# Interface mutations in a nanobody against a SnoaL-like protein

The target was a SnoaL-like domain-containing protein, possibly a single domain of it. The modelled site spanned a helix near the N terminus, neighbouring strand residues and a loop.

Target sequence: MNTTESVLDHHLETFAEQDLTGVMEDYTDGSVVVTNMGTFRGREEIEGLFEDLFAEFADPEATITMDEQLTEGEFGYIIWHAETPENVYEFATDTFYIPDEIIEFQTFAGKVSPKD

Starting nanobody (VHH): QVQLVESGGGLVQAGGSLRLSCAASGRTSMIQAMGWYRQAPGKQRELVAAIRRKGRTEYGDFVKGRFTISRGNAKNTVYLQMNSLSVEDTAVYYCAASRTMFGPKRKYTDDHMDYWGQGTQVTVSS

Here is the predicted structure of the unmutated complex.
């Protein structure tokens, strides 16, 4: 398992465990997360993003299923879907640039449908 | 496609031990957990043990420390070490694998398992 794969696995596991401190270990003030709903720059904004995600995904009925998980060189790539009481994530993908032990750049795109 | 192949089942006397193995092949990169279920005659299939990609484990209540799930050097092989076996452990043991990162209440059920092996018989004689 290379460093990029290890960081990706850590990121996903700390998310699954709702460990905000652990998730934030993977980001620095130089990190950027670009999404189809906004761009988050630096640790403070990225932490806010994860606080909102944790509020949603902490629900006991939330599920996440991985459809693809791989690394290529210094890049990580996932495809996933999820369901929470508030939303259905019909399709979601992230790409991660992990040149060292840090996520320098990440994209997220997802088709998220609210539940009534 | 993912195929799961179990091995290591058989006949053993009460108090004895067995080690089950399961190898996954095919498109295994998205597997988040692997585990073992069992079904005895006339009973519902039940979780024996599961192990997550990062090594966290879950056991059925009946295990009571007697069984240990572990992963081989490659992430696509799991083992179940079964010690202090009793007649009540007689069952078909199935390997299973899941793409689910976590399910409701952070527990795995049959519904969360995407792939199943054909099963291996474990028979414990008195």
């Amino acid at each position: 398992m290379n460093t990029t794969e290890s960081v990706l696995d850590h990121h996903l596991e700390t998310f699954a465990e709702q460990d905000l401190t652990g998730v934030m270990e993977d980001y620095t003030d130089g990190s950027v997360v670009v999404t189809n709903m906004g761009t988050f720059r630096g640790r403070e904004e990225i932490e806010g993003l994860f606080e909102d995600l944790f509020a949603e995904f902490a629900d006991p009925e939330a599920t996440i299923t991985m459809d693809e998980q791989l690394t290529e060189g210094e890049f990580g790539y996932i495809i996933w879907h999820a369901e929470t009481p508030e939303n259905v994530y019909e399709f979601a993908t992230d790409t991660f640039y992990i040149p060292d032990e840090i996520i320098e750049f990440q994209t997220f795109a997802g088709k998220v449908s609210p539940k009534d | 496609q993912v195929q799961l192949v179990e091995s290591g089942g058989g006949l053993v006397q009460a108090g004895g031990s067995l080690r089950l193995s399961c190898a996954a092949s095919g498109r295994t990169s998205m597997i988040q957990a692997m585990g073992w279920y069992r079904q005895a005659p006339g009973k519902q299939r039940e979780l024996v043990a599961a192990i997550r990609r990062k090594g966290r484990t879950e056991y059925g209540d009946f295990v009571k420390g007697r069984f240990t799930i572990s992963r081989g050097n490659a992430k696509n092989t799991v083992y179940l070490q079964m010690n202090s076996l009793s007649v009540e452990d007689t069952a078909v043991y199935y390997c299973a694998a899941s793409r689910t990162m976590f399910g409701p209440k952070r527990k795995y059920t049959d519904d969360h398992m995407d792939y199943w092996g054909q099963g291996t018989q474990v028979t414990v004689s008195s």

All structures and outcomes were computed predictions, not measurements, and real binding may differ. Numbering is sequential along each chain and follows no antibody scheme. Every mutation was made in the nanobody, on the best design so far (the parent).

## CDR1 and the contacts with the helix

Following Q32->Y and R53->I, the complex showed impaired predicted binding. In the parent, Q32 of CDR1 lay against target M66 and hydrogen-bonded to target Q69, while R53 of CDR2 formed a salt bridge with target D9. The mutant could not be placed reliably, and the effects of the two mutations were not separable.

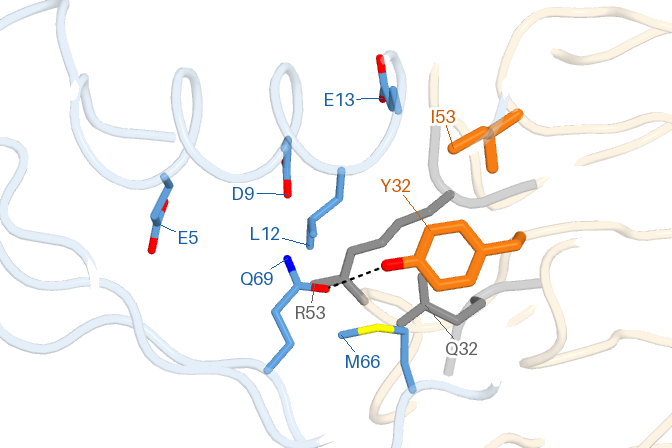
Q32->Y and R53->I near target D9, M66 and Q69, with old side chains in gray, new ones in orange and target residues in blue. In every panel, a dashed line is a polar contact in that particular model; some don't hold up in repeat predictions, and the text doesn't count them.

Once K54->S and M101->L were introduced, the parent was far outperformed as a predicted binder, and this design replaced it. In CDR2, K54 had touched target D9 and E13, whereas S54 touched only E13. In CDR3, L101 no longer reached target M66 but kept the contacts with target L12, A16 and I64, including a backbone hydrogen bond to I64. Binder F102 also gained contacts with target F15 and F57. Leucine, being less flexible than methionine, may have suited this hydrophobic patch, although neither mutation was tested alone.

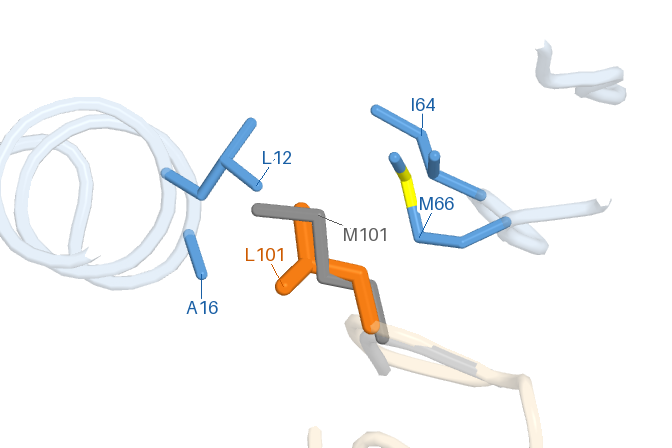
M101->L beside target L12, A16, I64 and M66.

With M30->S in place, the target was predicted to be engaged about as well as by the parent, which was retained. M30 of CDR1 had rested on target M66, D67 and E68, and serine reached only D67. New contacts elsewhere, including a hydrogen bond from binder S29 to target E68, may have compensated.

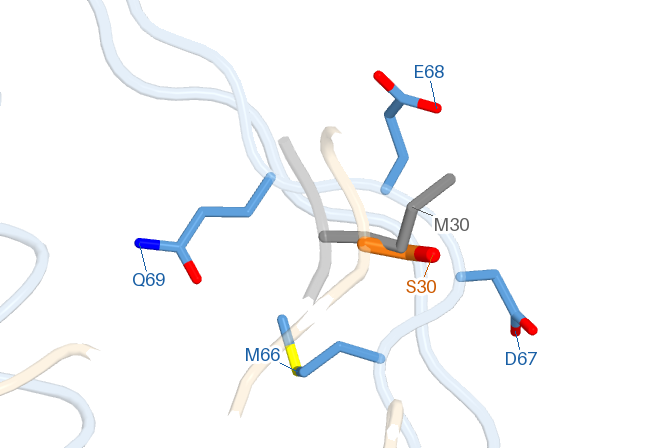
M30->S alongside target M66, D67 and E68.

## Charged contacts and the CDR3 loop

R53->H with R99->K yielded a binder expected to grip the target less firmly than the parent. H53 made a hydrogen bond to target D9 in place of the salt bridge. In CDR3, K99 preserved the contact with target T65 and the backbone hydrogen bond to target M66, but lost the salt bridge to target D67. Positive charge alone thus did not maintain that pairing, perhaps because lysine is shorter than arginine.

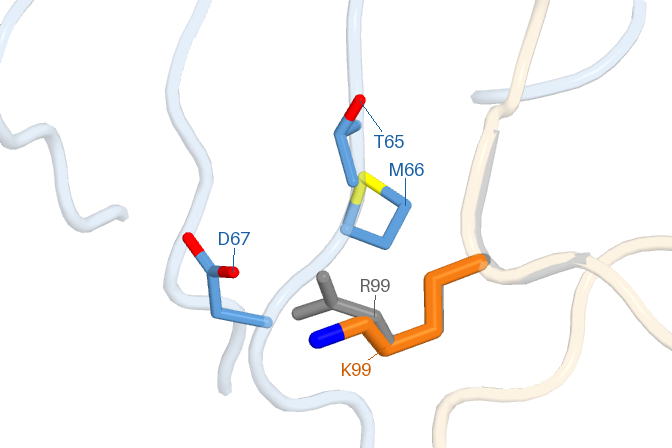
R99->K opposite target T65, M66 and D67.

The G103->K variant was predicted to bind less strongly. G103 had only grazed target P60, A62 and T63. Lysine added a hydrogen bond to the backbone of target A58, but binder F102 lost contact with target F15 and T63, suggesting that the larger residue disturbed its neighbour's packing.

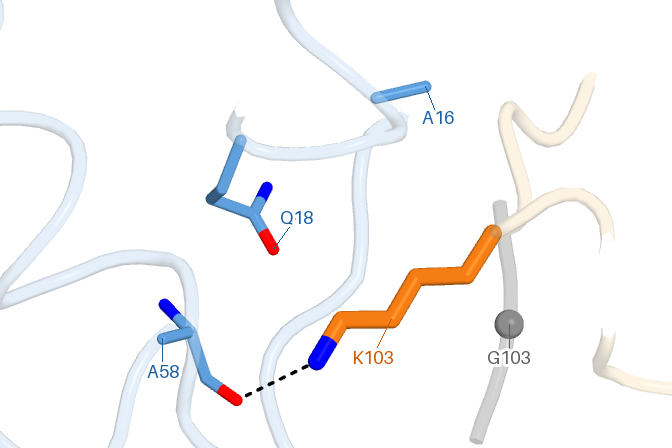
G103->K near target A16, Q18 and A58, with the old binder superimposed on the new pose.

Following R53->S and R99->Y, modelled binding was severely impaired. S53 made no lasting contact with the target, and Y99 kept only the backbone bond to target M66. Neither neutral residue could replace the salt bridges to target D9 and D67, which plausibly explained the large decline.

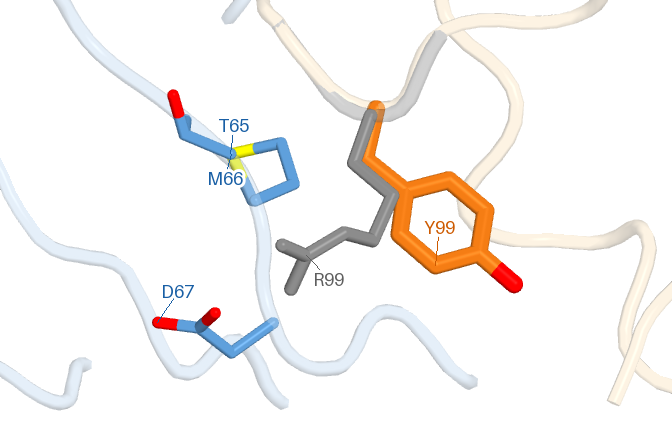
R99->Y opposite target T65, M66 and D67.

Once L101->I, K105->R and R106->A were introduced, the parent remained by far the better predicted binder. I101 lost contact with target L12, possibly because isoleucine branches closer to the backbone than leucine. R105 and A106 lost their predecessors' hydrogen bonds to the backbone of target P60 and F57, respectively. Any of these CDR3 changes could have contributed.

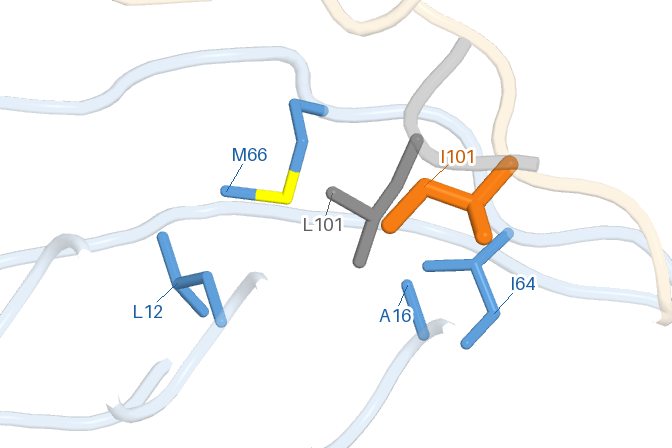
L101->I beside target L12, A16 and I64.

With R56->K and R99->W in place, predicted engagement of the target was poorer than the parent's. K56 retained the salt bridge to target E17, though not the packing against it. W99 kept the contacts with target T65 and M66 but had no charge to pair with target D67. Binder M30 also lost contact with target D67 and E68.

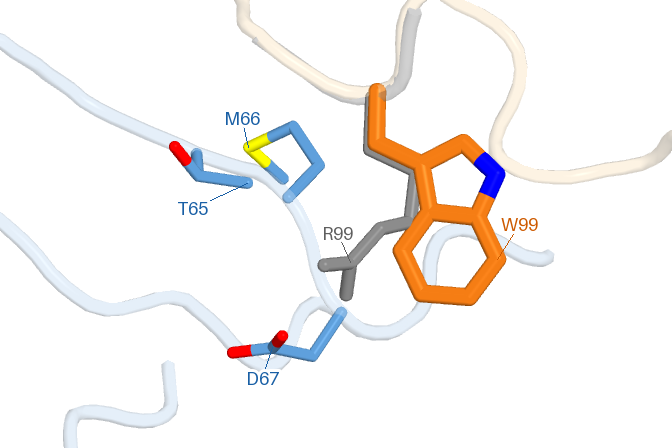
R99->W opposite target T65, M66 and D67.

## Side chains facing target D9 and Q69

R53->Y yielded a binder with a much weaker predicted grip. Arginine had paired with target D9, whereas the tyrosine design had no dependable binding pose. This single mutation isolated the sensitivity of position 53, where a neutral ring was presumably a poor partner for the carboxylate.

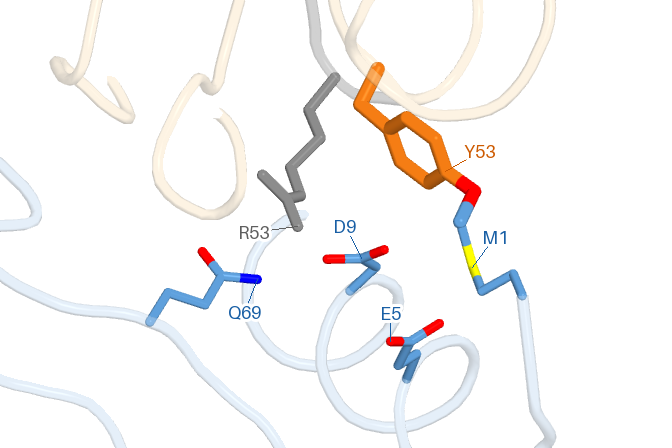
R53->Y near target M1, E5, D9 and Q69.

The Q32->M variant was expected to bind far less strongly. Glutamine had contacted target M66 and hydrogen-bonded to target Q69, and with methionine the nanobody's placement became uncertain. Methionine is similar in size but lacks the amide, suggesting that hydrophobic contact was insufficient here.

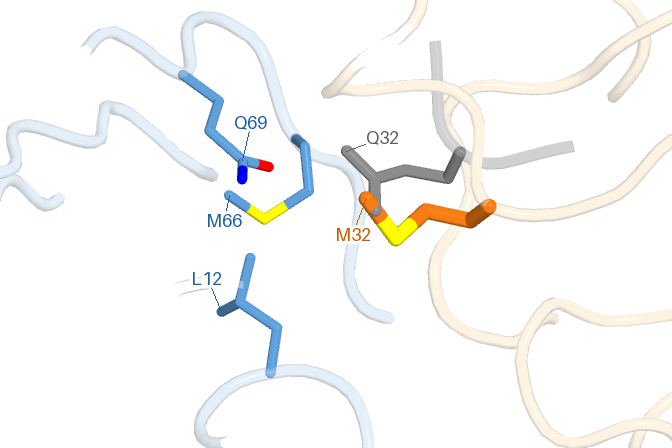
Q32->M near target L12, M66 and Q69.

## The CDR3 tip

Following F102->L, G103->K and D111->E, the complex showed improved predicted binding, and this design became the parent. F102 had contacted target F15, A16, F57, A62, T63 and I64, with a backbone bond to I64, whereas L102 merely brushed A16. The previously slight contact at position 103 gave way to hydrogen bonds with target Q18 and the backbone of target F57, and binder P104 settled against target E17. Binder position 111 had no persistent contact before or after. The tip appeared to shift toward the helix, but the contacts did not readily explain the gain.

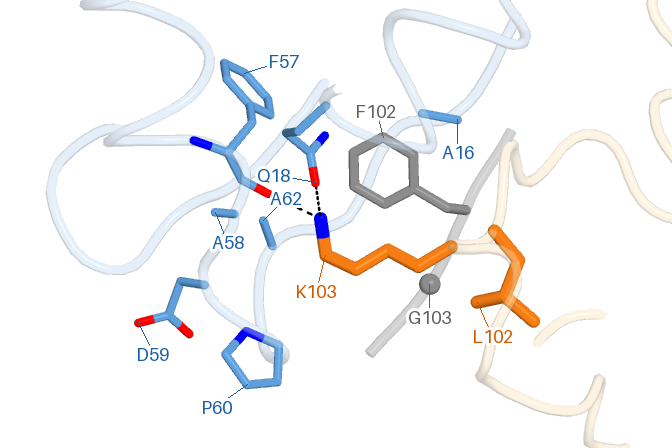
F102->L and G103->K among target A16, Q18, F57 and A62.

Once K103->G was introduced, the parent was outperformed in predicted binding, and the mutation was carried forward. Glycine gave up the bonds to target Q18 and F57 and only skimmed target E13, A16 and E17. Elsewhere, binder R27 and R53 gained hydrogen bonds to the backbone of target D67 and Q69, respectively. Glycine was therefore preferred to lysine beside either F102 or L102, implying that the preceding gain arose from F102->L, D111->E or both.

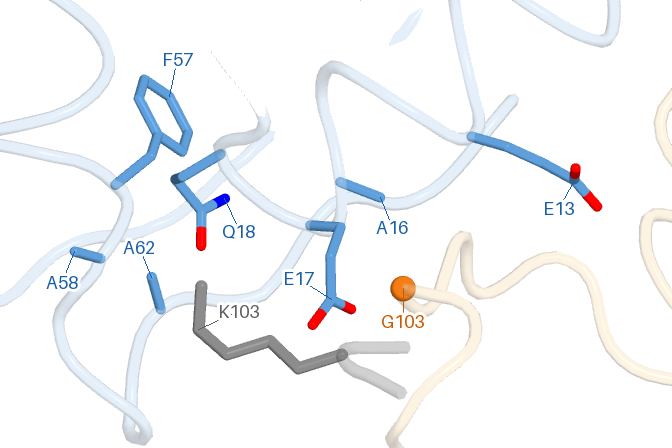
K103->G near target E13, A16, E17, Q18 and F57.

## The strand and its flanks

With T100->V in place, the target was engaged about as well in the model, and the parent was kept. Both similarly shaped residues made only glancing contact with target I64 and T65, so the threonine hydroxyl seemed dispensable.

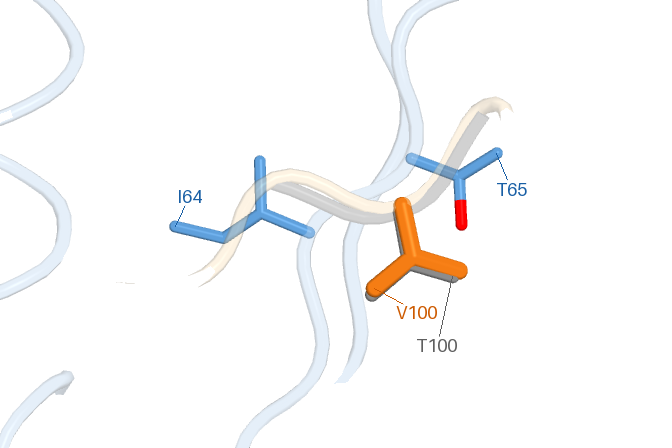
T100->V beside target I64 and T65.

R53->F with R99->K yielded a binder computed to hold the target much less firmly. F53 lost the arginine's interactions with target D9 and Q69, and K99 again failed to pair with target D67. Contacts from binder S54 and K105 to the target helix also disappeared, consistent with a wider loosening.

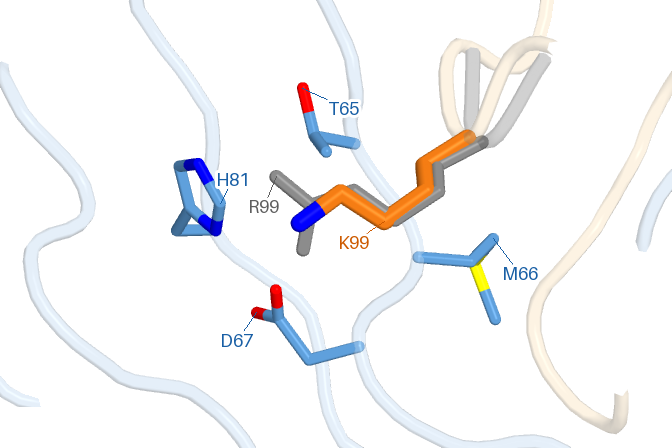
R99->K with target T65, M66, D67 and H81.

The variant carrying R27->H, Q32->Y and T100->F was predicted to bind far less strongly. H27 reduced the salt bridge with target E68 to a hydrogen bond and lost the bond to the backbone of target D67. Y32 kept the glutamine's contacts and added target L12, while F100 reached target T63. Binder R53, S54 and K105 nevertheless lost hydrogen bonds. The aromatic bulk may have displaced these polar contacts, but no single mutation could be held responsible.

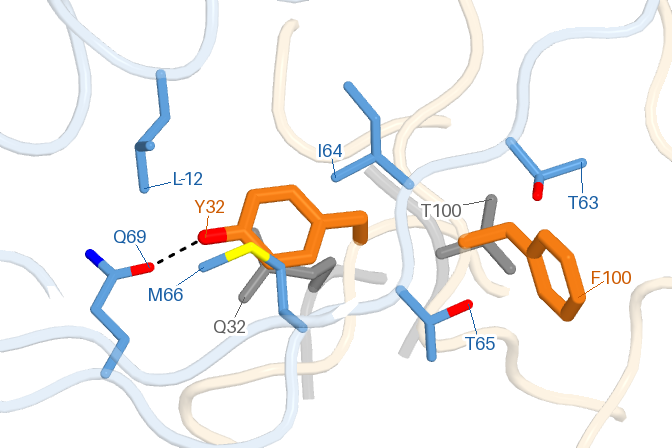
Q32->Y and T100->F near target L12, T63, M66 and Q69.

Following M30->S, the complex showed essentially unchanged predicted binding, and the parent was retained. In this background both methionine and serine touched only target D67, again suggesting that the longer side chain added little.

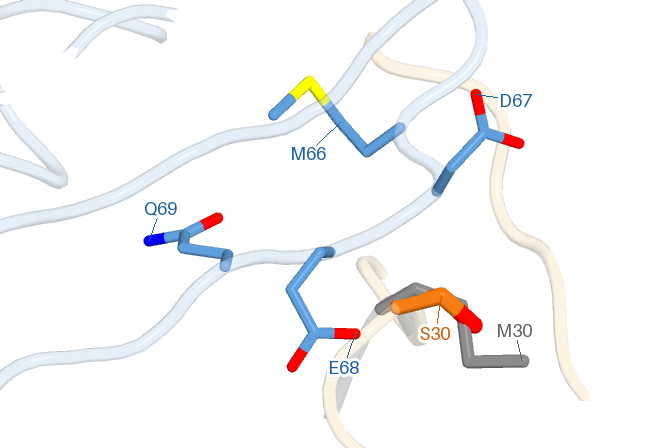
M30->S alongside target M66, D67, E68 and Q69.

## The whole interface

The best design carried K54->S, M101->L, F102->L and D111->E. Its predicted binding was far better than that of the starting nanobody, and its interface was modelled with confidence.

Best design: QVQLVESGGGLVQAGGSLRLSCAASGRTSMIQAMGWYRQAPGKQRELVAAIRRSGRTEYGDFVKGRFTISRGNAKNTVYLQMNSLSVEDTAVYYCAASRTLLGPKRKYTDEHMDYWGQGTQVTVSS

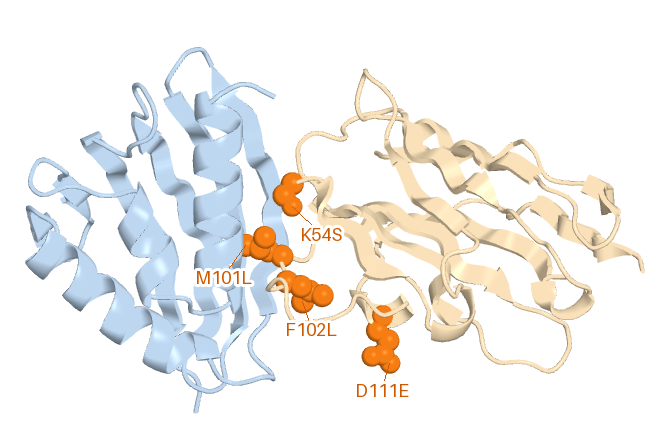
The final complex, with the target in pale blue, the binder in pale orange and side chains that differ from the start as orange spheres.

The predictions favored arginines facing the acidic residues of this site: binder R53 with target D9, R99 with target D67, R27 with target E68 and R56 with target E13. The evidence was clearest for R53, since the others were mutated only in combination. Amid these charges, the preferred design placed L101 against target L12, A16, I64 and M66, and paired the backbone of binder positions 99 and 101 with the target strand. It also had glutamine at 32 facing target Q69, a small polar serine at 54 facing target E13, and leucine and glycine at 102 and 103, with P104 and K105 against the target helix.

Binder position 30 tolerated serine, and position 100 tolerated valine. The predictions disfavored tyrosine at 53, methionine at 32 and lysine at 103 individually, as well as every combination that removed R53 or R99, or introduced Y32 or I101.